The target was a PPOX class F420-dependent enzyme from Actinomycetes.

Target sequence: MNALAHERYVLFTTFKKNGQPVSSPVWIAGLPEGNLGFTTEAGSWKVKRLKRNDAAALQPCNSRGKVLPGSEPTPATAYVAYPGSPDFAAVTEAIGGKYGFQFTAIRAGQELLRRIQRRPAEQCVVVVSTEEPAAG

Starting minibinder: SKFKKVAKKIIKKLSDYLKNKKKSNEDDVVDEIEKILKKYNLDPEDYGIIMFVLLAKFGLKLKNVLLRLVDFVKKKFKNHDQFSQFFSDKKKD

A model of the two together, with the target as the first chain:
């Protein structure tokens, strides 16, 4: 299992067209084949960036995106998967298993909010593959 | 616990507002709750759970107040993409 799968948050980095990094903390879970995954919205900018350029990076962080002292970024590639795919089911299950009732409550809240706002909001998942961390 | 304390404070203020809605100012109750949310600096998932509890408990009765509070939380994280992981909005570019 990838060691990053045990972190509560990782700073997930994608890259703009001009090469500038954009980072945000995300929940993260391990997948059976050793990849990682998290859920996000299909309309998010990280999804748009990954469709153009699958380069990514992960680094342990706190809930505000402050990286863990002494940690290093891990280079990665990532792709997006949508509802109805095996990857969507696998990542959703892994996140739900790791974060428990917090995931369930947030999903229920998202559904209630969707009904009140009467706006479509589509979920997807990001599957992340890492190489081993750079040797020190 | 910090989470339970915050949730109880907000529920009480919204319950009091709902009981006296015709005599109460919506802007004042929103401002009070925003101050509470700023003061305690909760994690993103705690904000999500609080919003779920409030939506489930007060829903359509306090739709406008709750939507303003959701907007406040989304704006708090506008420089980070982390909130889109938990809540959706029209922040498409």
């Amino acid at each position: 299992m990838n060691a990053l799968a045990h972190e509560r948050y990782v700073l997930f980095t994608t890259f703009k067209k001009n090469g500038q990094p954009v980072s945000s903390p995300v929940w993260i879970a391990g997948l059976p084949e050793g990849n990682l995954g998290f859920t996000t919205e299909a309309g998010s900018w990280k999804v748009k960036r990954l469709k153009r350029n699958d380069a990514a990076a992960l680094q342990p962080c706190n809930s505000r995106g402050k990286v863990l002292p002494g940690s290093e970024p891990t280079p990665a590639t990532a792709y997006v998967a949508y509802p109805g795919s095996p990857d969507f089911a696998a990542v959703t299950e892994a996140i739900g298993g790791k974060y428990g009732f917090q995931f369930t409550a947030i999903r229920a809240g998202q559904e209630l909010l969707r009904r009140i706002q009467r706006r479509p909001a589509e979920q997807c998942v990001v599957v992340v593959s890492t190489e081993e961390p750079a040797a020190g | 616990s910090k989470f339970k304390k915050v949730a109880k404070k907000i529920i009480k203020k919204l319950s009091d507002y709902l009981k006296n809605k015709k005599k109460s100012n919506e802007d004042d109750v929103v401002d009070e709750i925003e101050k509470i949310l700023k003061k305690y600096n909760l994690d993103p998932e705690d904000y999500g759970i609080i919003m779920f509890v409030l939506l489930a408990k007060f829903g359509l009765k306090l739709k406008n107040v709750l939507l303003r509070l959701v907007d406040f939380v989304k704006k708090k994280f506008k420089n980070h993409d982390q909130f889109s992981q938990f809540f959706s909005d029209k922040k498409k570019d």

All structures and effects described here were predicted, and none rests on a binding measurement.

## Step 1: E45→N

Binder E45, in the third helix, formed a salt bridge with target R8, hydrogen-bonded to Y9 and lay against W27 and Q102. Asparagine was inferior by the score. No reliable pose emerged, perhaps because the shorter, neutral amide could not pair with R8.

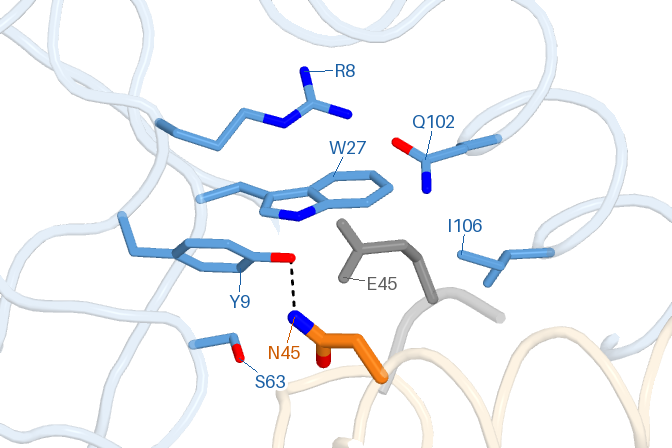
E45→N near target R8, Y9 and W27, with the old side chain gray, the new one orange and target residues blue. Each close-up shows one of several predicted models, with close polar atoms joined by dashes; the text counts only contacts that most of the models share.

## Step 2: H80→S

The binder's loop residue H80 only grazed target S23 and R64. The change was expected to reduce affinity. It left the binding mode uncertain, which such faint contacts did not explain.

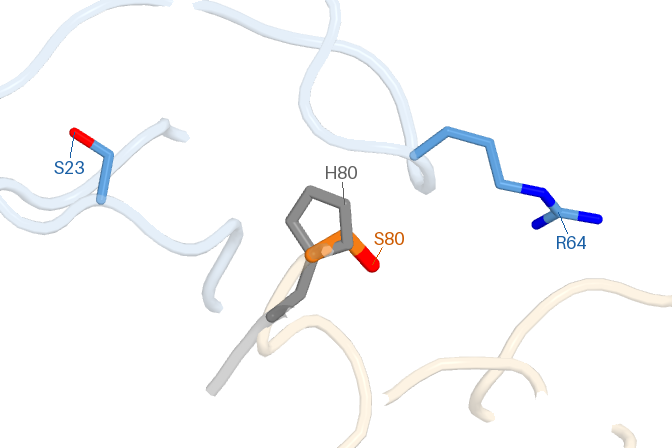
H80→S beside target S23 and R64.

## Step 3: F52→R, K74→R, S84→N

Binder F52 rested on the target helix at A105, A108, G109 and L112. K74 skimmed target Q117, and S84 brushed T40, E41 and K46. Together the changes were far inferior by the score, and the complex could not be modelled with confidence. A charge on that nonpolar patch was a plausible cause, though untested alone.

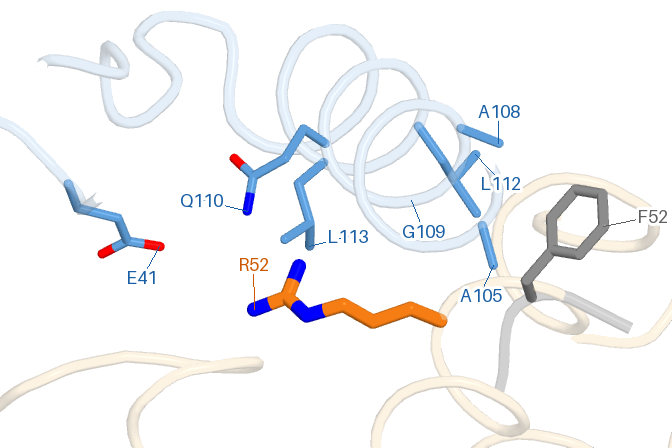
F52→R against target A105, A108, G109 and L112.

## Step 4: L42→V

The backbone of binder L42 hydrogen-bonded to target R64. Valine was expected to reduce affinity sharply. The placement became unreliable, possibly because branching next to the backbone disturbed this loop.

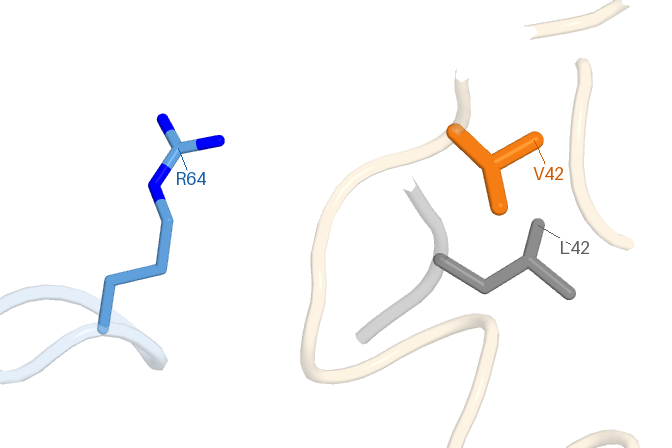
L42→V beside target R64.

## Step 5: E45→L

Leucine replaced the binder glutamate that engaged target R8, Y9, W27 and Q102. By the score it was far inferior to the parent. Again no dependable pose was found; like asparagine, leucine lacked the charge that R8 probably required.

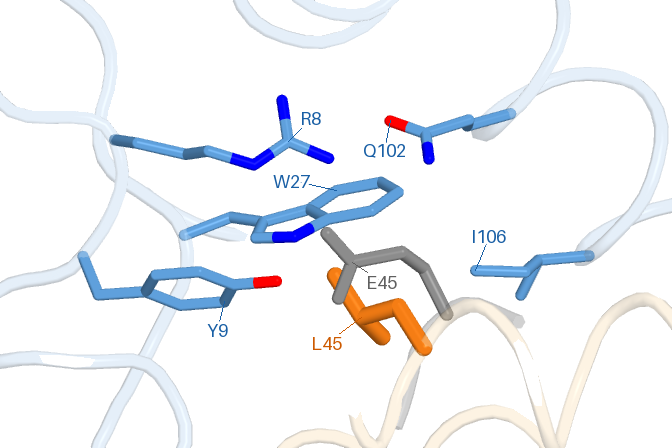
E45→L among target R8, Y9, W27 and Q102.

## Step 6: F86→I

Binder loop residue F86 lay against target W27 and I106, and its backbone hydrogen-bonded to Q110. Isoleucine was about level by the score, and the parent stayed. I86 packed against I106 and Q110, binder E45 gained a hydrogen bond to W27, and binder K90 no longer sat near the like-charged target R119. Gains and losses may have cancelled.

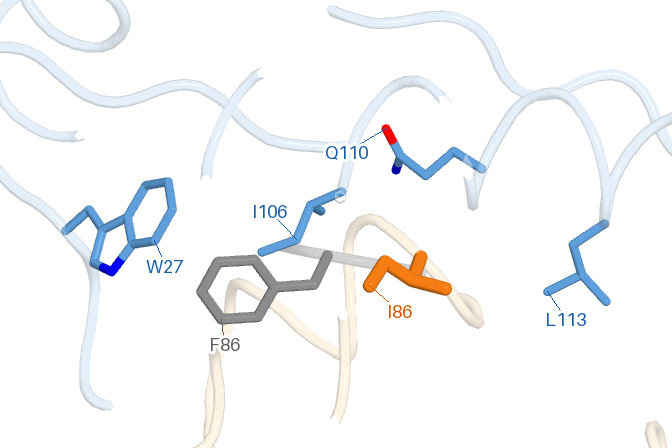
F86→I near target W27, I106 and Q110.

## Step 7: N41→H

In a binder loop, N41 hydrogen-bonded to target R64. Histidine was expected to reduce affinity. It made no lasting contact, and the lost bond apparently outweighed any relief from binder K90 leaving target R119.

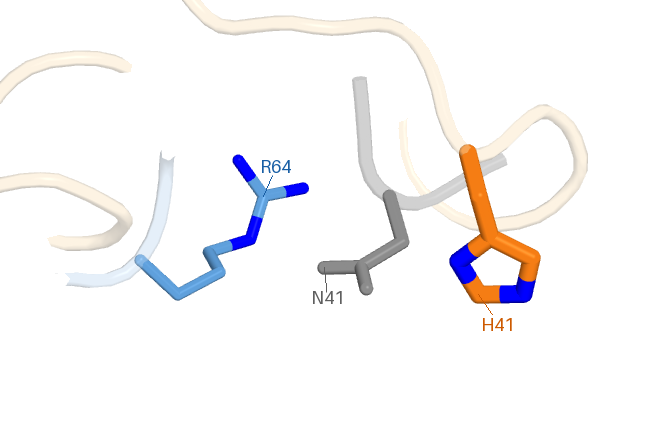
N41→H beside target R64.

## Step 8: L67→Y

From the binder's fourth helix, L67 leaned on target I116 and Q117. A large reduction in affinity was expected with tyrosine. No trustworthy pose remained, suggesting that the long, polar-tipped ring did not fit there.

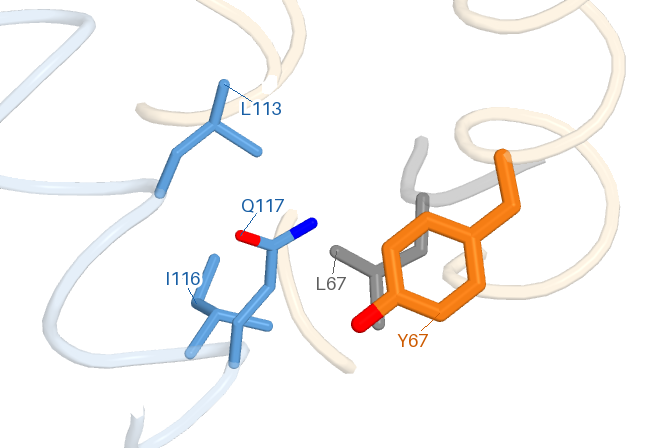
L67→Y near target L113, I116 and Q117.

## Step 9: L42→W

Tryptophan replaced binder L42, whose backbone bonded to target R64. The design was superior by the score and became the parent. That bond persisted, while binder E45 added a hydrogen bond to target W27 and contact with I106, and binder L55 reached target G109. The benefit seemed indirect: unlike valine, tryptophan may have helped the loop seat the following helix.

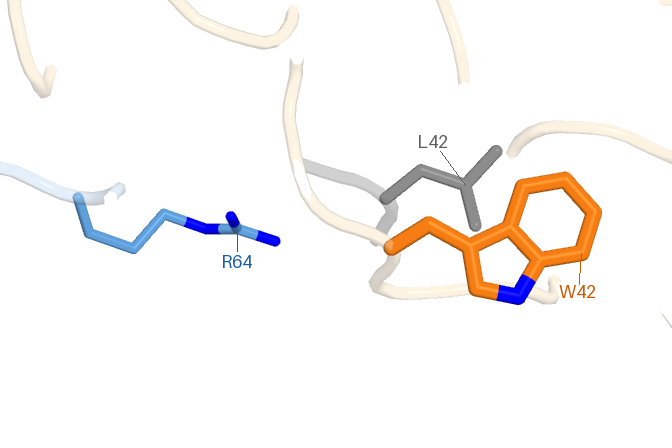
L42→W beside target R64.

## Step 10: Q85→Y

In the new parent, binder loop residue Q85 made only glancing contact with target T40 and E41. Tyrosine was expected to enhance affinity and was carried forward. Y85 hydrogen-bonded to T39 and packed against T39, T40, E41 and Q110. Its backbone bonded to Q110, while that of binder F86 let go. The ring probably filled space that glutamine had left open.

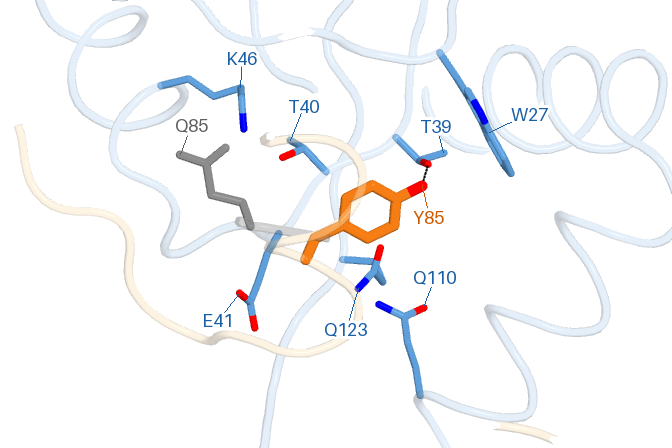
Q85→Y among target T39, T40, E41 and Q110.

## Step 11: D43→E, L60→E, S84→G

All of these lay in binder loops. D43 touched and hydrogen-bonded to target S63, L60 rested on I116, and S84 grazed E41. The combination was superior by the score, making it the next parent.

E43 kept the hydrogen bond, E60 formed a salt bridge with target R118, and G84 stayed at the fringe. Binder K63 also bonded to the backbone of target I116, and binder F83 settled against W27 and I106. The new charge pair may have helped, but no change was tested separately.

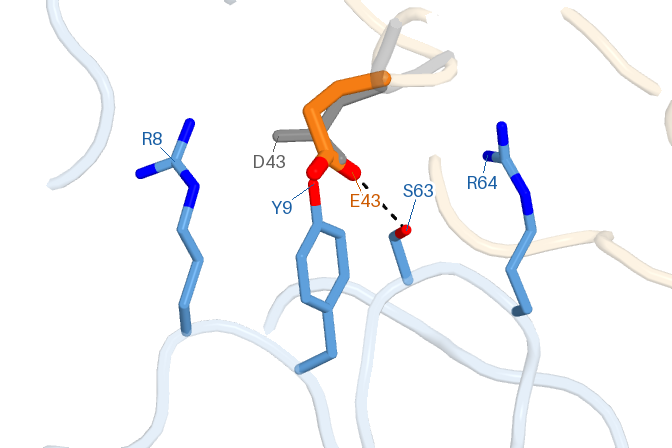
D43→E near target S63 and R64.

## Step 12: P44→W, I49→F, D93→A

Binder P44 sat against target S63, and I49 lightly touched F101, Q102, A105 and I106. The binder's terminal D93 contacted target K16, W45 and R49, forming a salt bridge with R49. This set was expected to reduce affinity greatly.

W44 lay against W27 and I106, F49 met A105, and A93 retained only W45. Either the lost salt bridge or the added bulk could have been responsible.

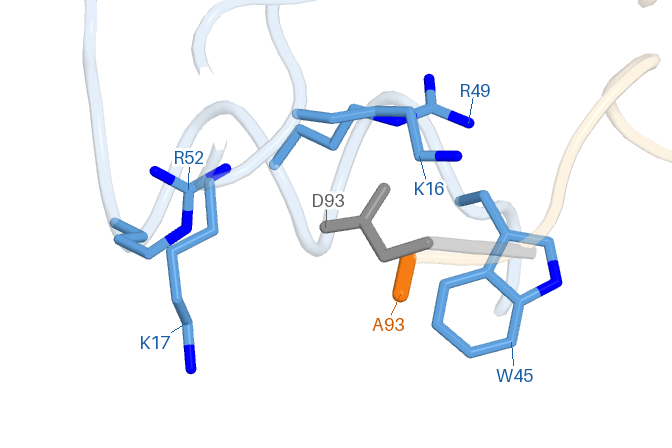
D93→A near target K16, W45 and R49.

## Step 13: E45→D, F77→W, K91→G

Binder E45 now paired with target R8, hydrogen-bonded to Y9 and W27, and packed against Y9, W27, Q102 and I106. Binder F77 lay on target R64, and K91 bonded to R49 through its backbone. The result was far inferior by the score.

W77 and G91 preserved those contacts. D45 held R8 and Y9 and bonded to Q102, but lost the W27 hydrogen bond and the packing on Y9 and I106. Shorter reach may have mattered, although the other changes could also have cost something.

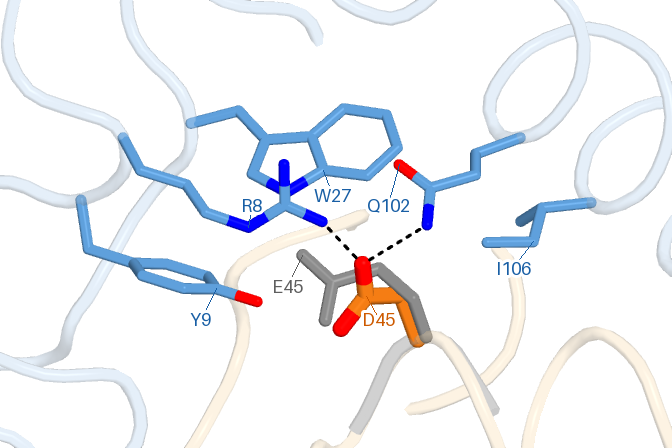
E45→D among target R8, Y9, W27, Q102 and I106.

## Step 14: K90→N

In the binder's tail, K90 scarcely met target W45. Expected affinity was essentially unchanged, so the parent stood. Asparagine was just as peripheral, which likely explained the indifference.

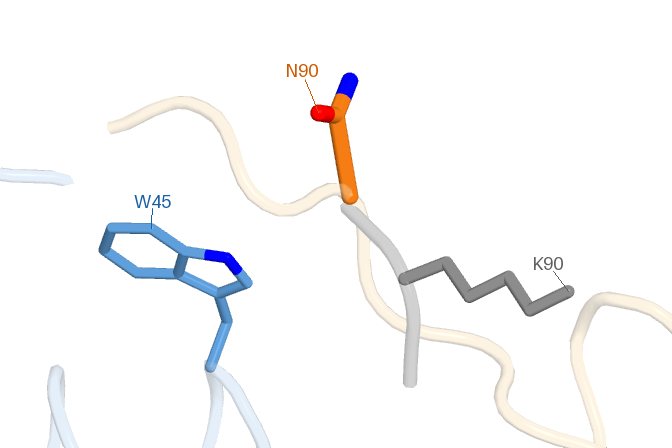
K90→N near target W45.

## Step 15: K92→P

Binder K92, also in the tail, lay along target W45. Proline was comparable by the score and was not adopted. It still covered W45, suggesting that nonpolar contact sufficed. Binder Y85 and F86 gained contact with target E41 and L113, respectively, while binder D93 left W45.

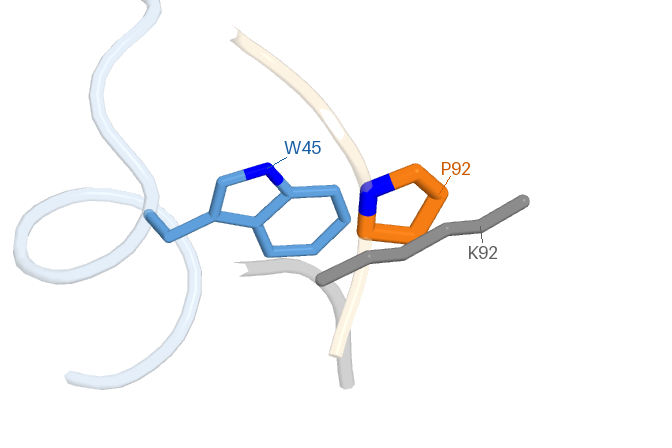
K92→P against target W45.

## Step 16: L67→I

Isoleucine replaced binder L67, which packed against target I116 and Q117. No real shift in affinity was expected, and leucine stayed. I67 kept both contacts, so a similarly sized aliphatic group seemed to fit where tyrosine had not.

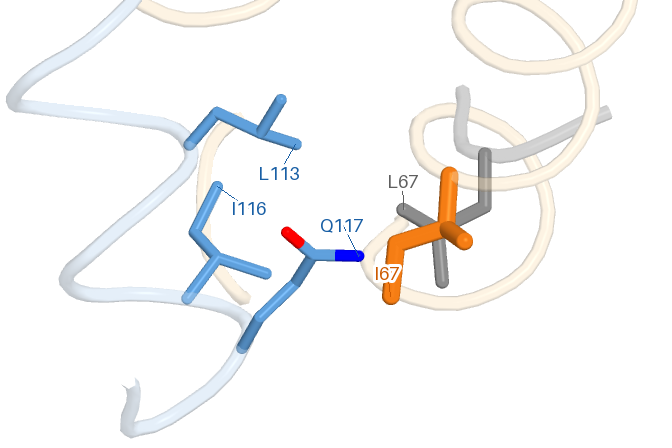
L67→I near target L113, I116 and Q117.

## Final design

The best design came from step 11 and carried L42→W, D43→E, L60→E, S84→G and Q85→Y. It was far superior to the start by the score, with a confidently predicted interface.

Final sequence: SKFKKVAKKIIKKLSDYLKNKKKSNEDDVVDEIEKILKKYNWEPEDYGIIMFVLLAKFGEKLKNVLLRLVDFVKKKFKNHDQFGYFFSDKKKD

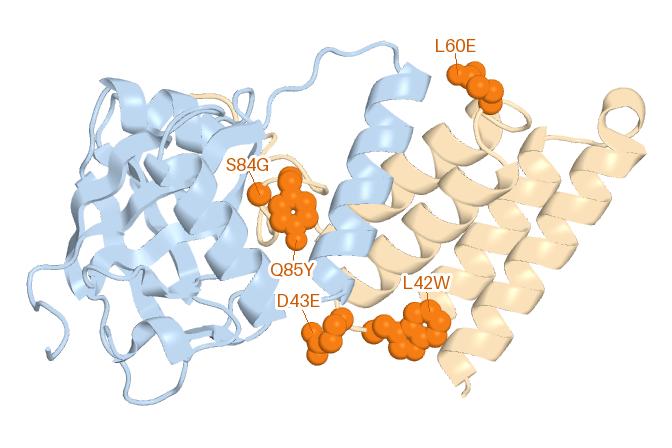
The final complex, with the target pale blue, the binder pale orange and side chains differing from the start as orange spheres.

The predictions favored nonpolar cover for the target helix from A105 to Q117, supplied by binder F52, L55, V70 and a leucine or isoleucine at 67. Binder F83 lay on target W27 and I106, and the beneficial tyrosine at 85 ended up against I106 and Q110.

Acidic binder residues met the target's basic ones: E45 with R8, E60 with R118, D81 with K46, and D89 and D93 with R49. Glutamate at 45, which also reached Y9 and W27, had the strongest support. At the target's S63–R64 loop, the favored design offered hydrogen bonds from N41, E43 and the backbone of W42.

Binder positions 86, 90 and 92 tolerated the replacements tried. The predictions argued against neutral residues at 45, histidine at 41, valine at 42, tyrosine at 67 and serine at 80. Arginine at 52, aspartate at 45, larger rings at 44 and 49, and alanine at 93 were suspect too, but only as parts of combined changes.